# Fitting a minibinder to a DUF2442 domain

The binder covers a patch of β-strands on a DUF2442 domain-containing protein, along with neighboring loops and part of a helix. This surface mixes nonpolar side chains and glycines with both kinds of charge. The 87-residue minibinder meets it with helices 1 and 3.

Target sequence: MNTLAIKFDDHAVDVSFTKTSLHFVLADGREISAPLEWFPRLRDATDDERKNWRFIGNGLGVHWSKIDEDVSVKALMKGTD

Starting binder: LRELRRRYSRAQNEYSRLVDEAYAMPGDPEILRRLRNKIREFRRLRAEFRRMLLSPESPAEARLLQSAIDLLTFAIRMFRKLLKKFQ

The predicted pose of the binder on its target:
Amino acid sequence: MNTLAIKFDDHAVDVSFTKTSLHFVLADGREISAPLEWFPRLRDATDDERKNWRFIGNGLGVHWSKIDEDVSVKALMKGTD
Amino acid sequence: LRELRRRYSRAQNEYSRLVDEAYAMPGDPEILRRLRNKIREFRRLRAEFRRMLLSPESPAEARLLQSAIDLLTFAIRMFRKLLKKFQ
């Protein structure tokens, strides 16, 4: 009999914005929201700049090339100090 | 190309494992030493990939090389942030 093992997978599969938050969906189904206030470059970015992103390492992080901003999924999950 | 994919995957796994360990053992001298060593290793690897990108053997190889350079750049930045946080 197979016991279902839930593996955490900290790779992002989607990125989006609300008015106040940056939102990630992870491969294992978890979702993370972080306040845009933590990321001044993203907070102050235009819609075009925010749309210009790509996954790094198949979702280990996201890079916004026009504003040179990186966000690490693991850093968000471990929290800030 | 196949070997490059393996090297890319190895770098991803090493990044993930070392970050997990750094948060699990905040300020552990052995983990901090490994962060510093891995920064040096990833810088050397990135330089190698940049040289290979000067004469790629295919468009697919060029794309993977650029992705690997991006991954290594990202990883180095994150490792430096962890060092600053936990030293």
């Amino acid at each position: 009999m197979n016991t279902l093992a839930i593996k955490f997978d900290d790779h992002a599969v989607d990125v989006s914005f609300t008015k106040t938050s940056l939102h990630f969906v992870l491969a294992d189904g978890r979702e993370i929201s972080a306040p845009l206030e933590w990321f001044p470059r993203l907070r102050d970015a235009t819609d075009d700049e925010r749309k210009n992103w790509r996954f790094i390492g198949n979702g280990l992080g996201v890079h916004w090339s026009k504003i040179d901003e990186d966000v690490s999924v693991k850093a968000l999950m471990k929290g800030t100090d | 190309l196949r070997e490059l994919r393996r090297r890319y995957s190895r770098a991803q796994n090493e990044y993930s494992r070392l970050v997990d360990e750094a948060y699990a053992m905040p300020g552990d001298p052995e983990i901090l030493r490994r962060l510093r060593n891995k920064i040096r290793e990833f810088r050397r690897l990135r330089a190698e990939f940049r040289r290979m990108l000067l004469s790629p053997e295919s468009p697919a190889e060029a794309r993977l090389l650029q992705s690997a350079i991006d991954l290594l750049t990202f990883a180095i930045r994150m490792f430096r942030k962890l060092l600053k946080k936990f030293q």

All structures and binding outcomes here are computed, not measured. Each mutant carries one substitution in the binder and is compared with the parent sequence, the best design up to that point.

## F to L at position 74

Can leucine replace this phenylalanine in helix 3?

Result: The mutant is expected to be a weaker binder. Binder F74 rests against target I56, L60, G61, D70 and S72, whereas leucine yields no reliable binding arrangement. It may be too small to cover that patch.

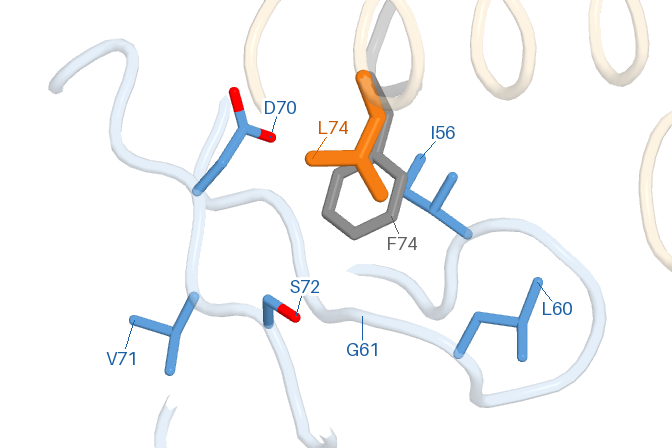
F to L at position 74 on the parent's pose, with the old side chain gray, the new one orange and target residues, including I56 and L60, blue. Here and below, any dashes link polar atoms that lie close in one sampled model; the discussion ignores those that don't recur across predictions.

## V to A at position 19

What does trimming this helix 1 valine do?

Result: A stronger binder is expected, and it becomes the parent sequence. Alanine still touches target K74, and binder Y15 and Y23 now reach that lysine too, perhaps because it has more room.

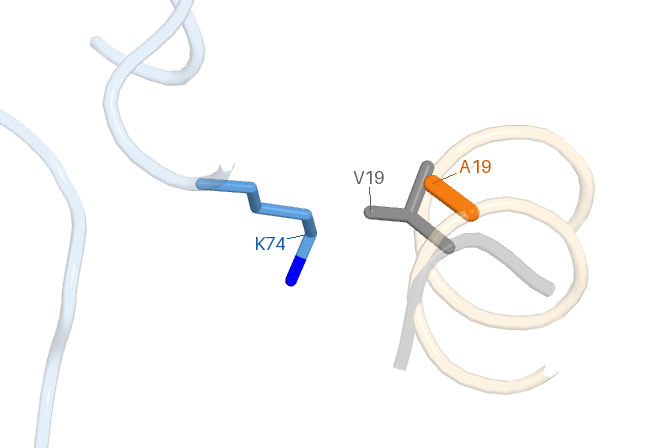
V to A at position 19, beside target K74.

## F to K at position 74

How does lysine fare in place of the ring?

Result: This mutant is expected to bind far more weakly. It cannot be confidently placed on the target, plausibly because a flexible, charged chain poorly replaces a flat ring against target I56 and L60.

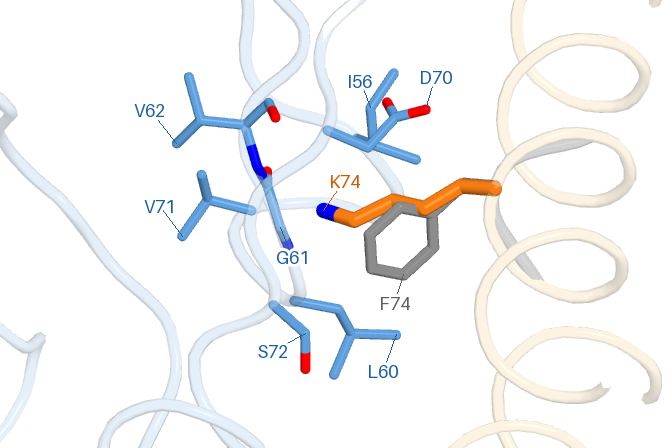
F to K at position 74 on the parent's pose, near target I56, L60 and D70.

## Y to F at position 23

Does this helix 1 tyrosine need its hydroxyl?

Result: Phenylalanine is expected to make a weaker binder. The ring still meets target K74, A75 and K78, but binder Y15 loses touch with K74. The hydroxyl may help indirectly, by positioning nearby side chains.

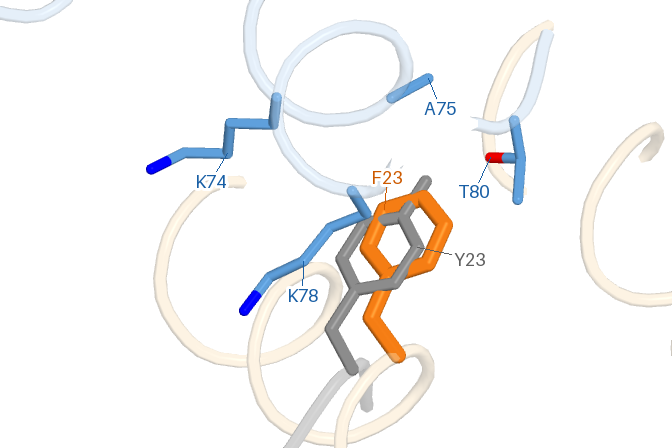
Y to F at position 23, with target K74, A75 and K78.

## D to A at position 20

What happens when helix 1 gives up this acid?

Result: The expectation is a much weaker binder. Alanine cannot form the salt bridge that binder D20 makes with target K74, and no dependable pose emerges. That charge pair probably anchors the helix.

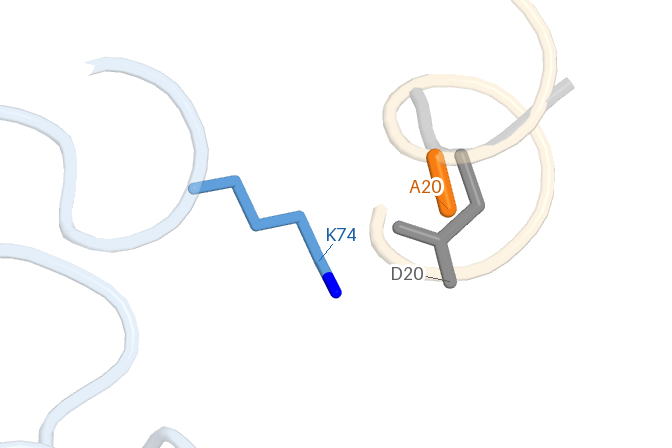
D to A at position 20 on the parent's pose, beside target K74.

## K to E at position 81

Does reversing this helix 3 charge matter?

Result: Predicted binding is about the same, and the parent sequence stays. The lysine only grazes target D70 and D81, so there may be little to lose. Glutamate makes no lasting contact, and binder K85 stops packing against target T80.

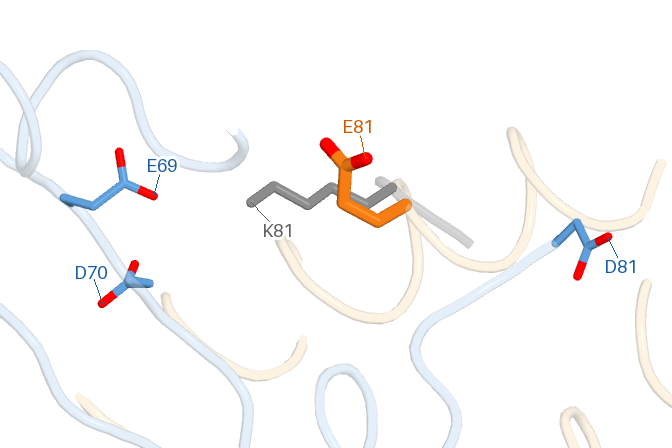
K to E at position 81, near target E69, D70 and D81.

## R to K at position 77

Are arginine and lysine interchangeable here in helix 3?

Result: Lysine is expected to give a much stronger binder and joins the parent sequence. Either residue forms salt bridges with target D68 and D70. A positive charge suits these acids, but the unchanged contacts do not explain the gain.

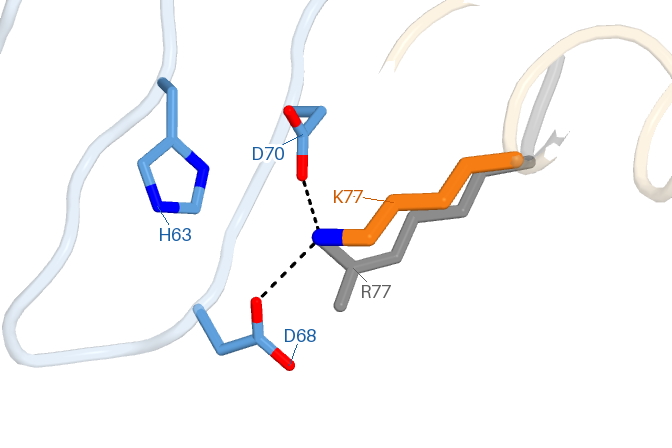
R to K at position 77, with target H63, D68 and D70.

## F to V at position 74

What about valine at the phenylalanine site?

Result: A far weaker binder is expected, with no trustworthy pose. Valine is nonpolar, but probably cannot span the strand surface that the ring covers around target I56, L60 and G61.

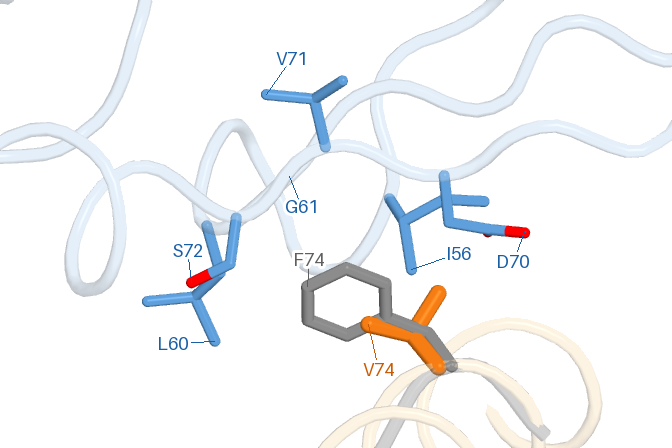
F to V at position 74 on the parent's pose, with target I56, L60 and G61.

## K to Y at position 85

Does a ring suit the end of helix 3?

Result: The tyrosine mutant is expected to be a much weaker binder. Lysine lies against target T80 and hydrogen bonds to it, while tyrosine merely brushes target T80 and D81. Losing that bond, and a positive charge near an acid, may be the cost.

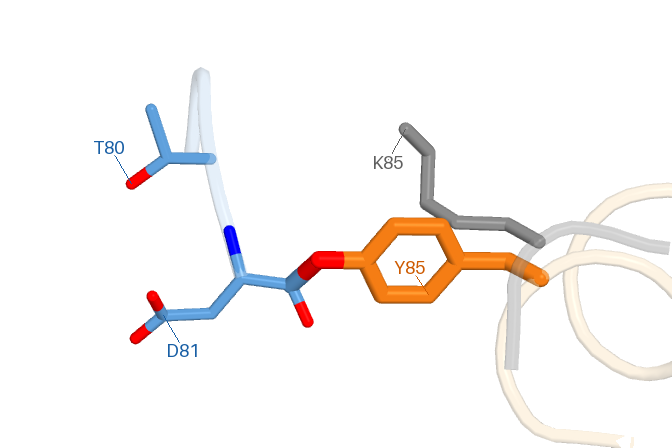
K to Y at position 85, beside target T80 and D81.

## D to S at position 70

Can a neutral polar residue stand in for this helix 3 aspartate?

Result: Expected binding is much weaker with serine. The salt bridge from binder D70 to target R54 becomes a hydrogen bond, suggesting that the charge itself matters.

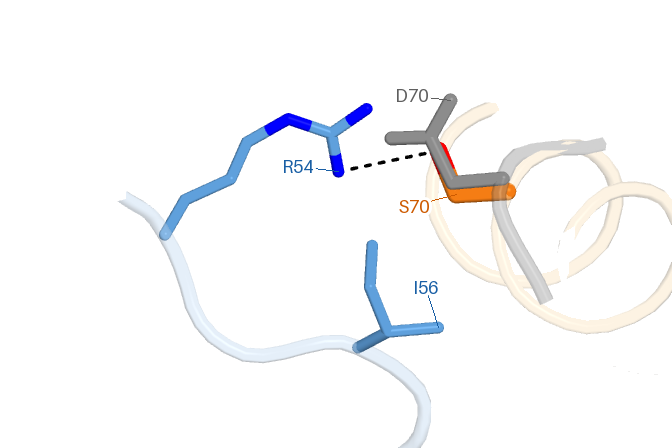
D to S at position 70, with target R54 and I56.

## K to D at position 81

How does aspartate compare with this lysine?

Result: It is expected to make a weaker binder. The lysine's faint contacts with target E69, D70 and D81 disappear, as does the packing of binder K85 against target T80. Glutamate causes similar losses with little predicted effect, so the contacts leave the difference unexplained.

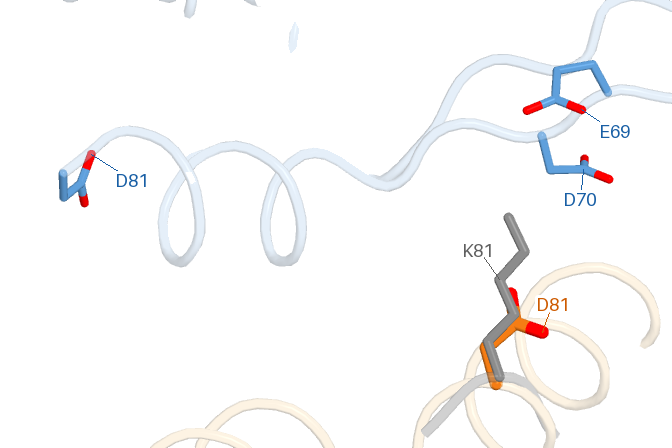
K to D at position 81, near target E69, D70 and D81.

## D to F at position 70

What if a nonpolar ring faces target R54?

Result: The mutant is expected to be a far weaker binder. Phenylalanine lies against target R54 and I56, but the salt bridge is gone and binder Y15 loses contact with target K74. The new packing apparently cannot replace the charge pair.

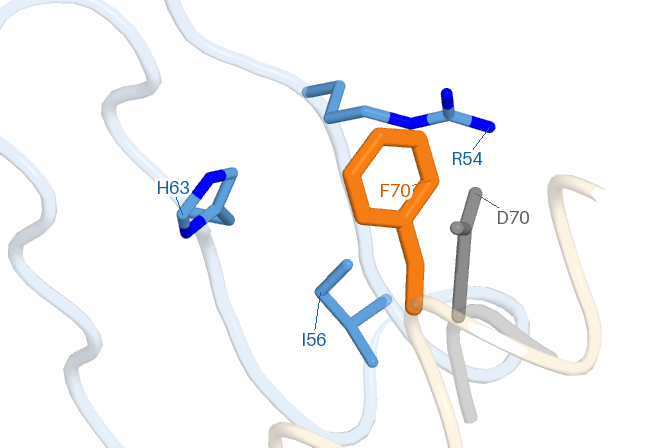
D to F at position 70, with target R54 and I56.

## L to A at position 71

What follows from shortening this helix 3 leucine?

Result: Much weaker binding is expected, and the binder's placement becomes uncertain. In the parent sequence, the leucine only skims target I56, G57 and L60, which hardly explains so large an effect. It might support neighboring binder side chains.

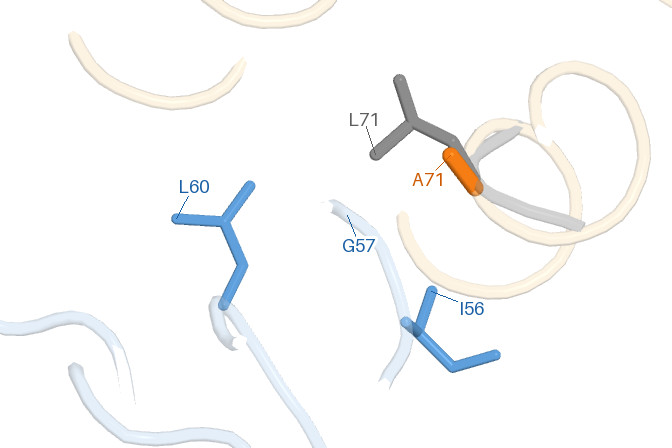
L to A at position 71 on the parent's pose, near target I56, G57 and L60.

## A to D at position 19

How does another acid near target K74 fare?

Result: Aspartate is expected to give a weaker binder. Like alanine in the current parent sequence, it makes only glancing contact with that lysine. Binder Y15 and Y23 both lose their packing against target K74, and Y15 loses its hydrogen bond to target S72. As with valine, extra bulk may disturb these neighbors.

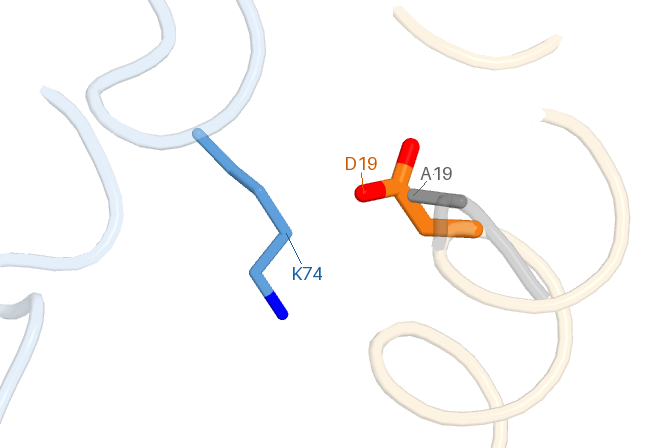
A to D at position 19, beside target K74.

## Q to M at position 12

Can methionine take over from this helix 1 glutamine?

Result: This mutant is expected to be a stronger binder and becomes the parent sequence. Glutamine's hydrogen bond to the backbone of target G57 gives way to packing against G57 and L60. A flexible nonpolar chain seems to suit that spot better.

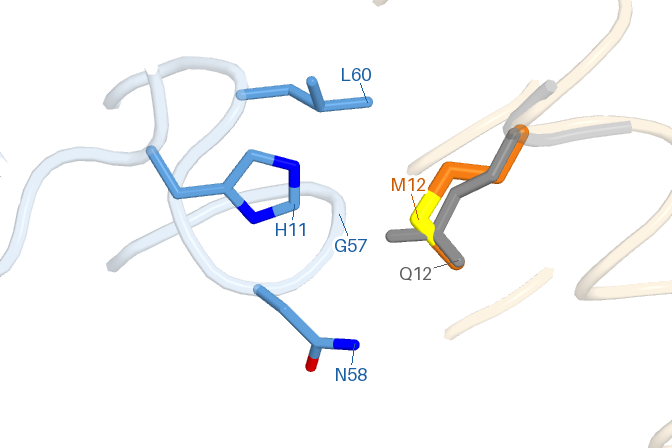
Q to M at position 12, with target H11, G57, N58 and L60.

## Y to M at position 23

What does methionine do in place of this tyrosine?

Result: Here a much weaker binder is expected. Methionine keeps contact with target A75 and K78 but not K74, and binder Y15 loses its hold on target L60, S72 and K74. As the phenylalanine mutant also suggests, binder Y23 may help keep Y15 seated.

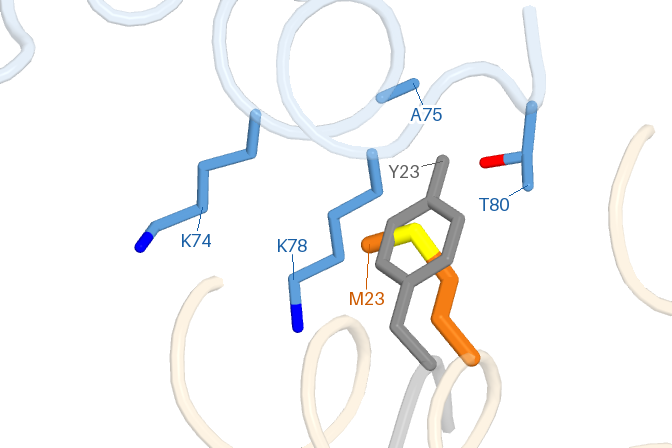
Y to M at position 23, with target K74, A75 and K78.

## D to Y at position 70

Can a ring with a hydroxyl partner target R54?

Result: Tyrosine is expected to weaken binding greatly, and no convincing pose is found. Like serine and phenylalanine, it lacks the charge for aspartate's salt bridge, the likely common cause.

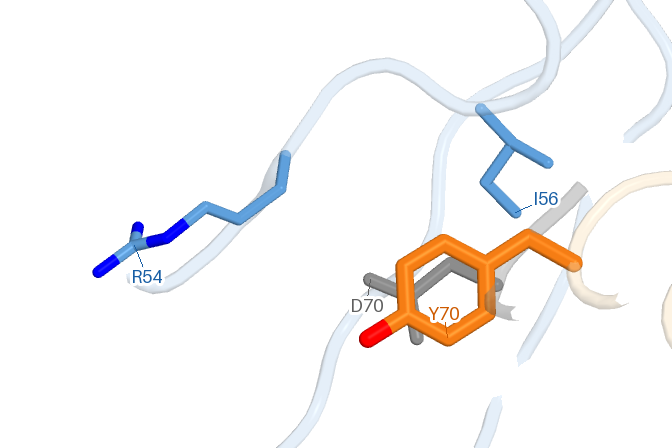
D to Y at position 70, with target R54 and I56.

## Y to W at position 15

How does a larger ring fit here in helix 1?

Result: With tryptophan, the design is expected to be a far weaker binder. Tyrosine nestles against target L60 and K74 and hydrogen bonds to S72, while the mutant has no well-defined placement. Added bulk, the missing hydroxyl or both may be responsible.

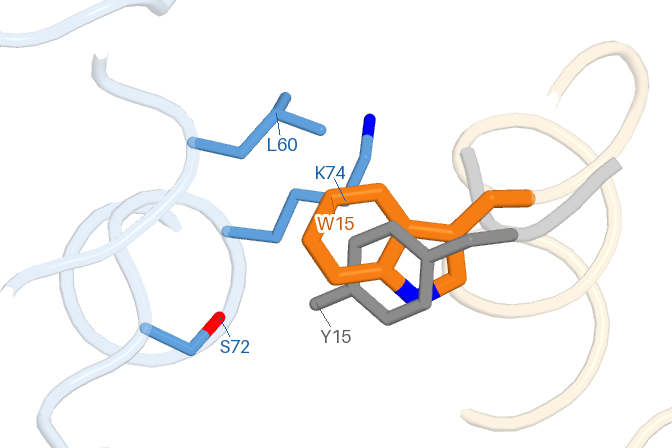
Y to W at position 15 on the parent's pose, with target L60, S72 and K74.

## The resulting design

The best design carries V to A at position 19, R to K at position 77 and Q to M at position 12. It is expected to be a much stronger binder than the starting design, and its interface is predicted with confidence.

Final binder: LRELRRRYSRAMNEYSRLADEAYAMPGDPEILRRLRNKIREFRRLRAEFRRMLLSPESPAEARLLQSAIDLLTFAIKMFRKLLKKFQ

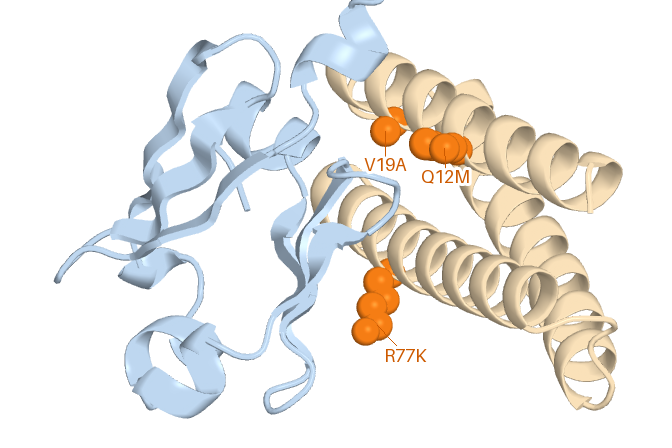
The final complex, with the target pale blue, the binder pale orange and side chains that differ from the start as orange spheres.

## What this target wants from a binder

On binder helix 3, the predictions favor phenylalanine at position 74, spread over target I56, L60 and G61. Complementary charges surround it: aspartate at 70 for target R54, lysine rather than arginine at 77 for target D68 and D70, and lysine at 85 for target T80 and D81. Leucine at binder position 71 is worth keeping despite its light contact.

On helix 1, they favor methionine at 12 against target G57 and L60, and a cluster around target K74. That cluster takes tyrosines at 15 and 23, aspartate at 20 for the salt bridge, and a small alanine at 19.

The predictions argue against removing the binder's salt-bridging acids, replacing its interface rings even with similar ones, crowding position 19, or putting aspartate at 81 or tyrosine at 85.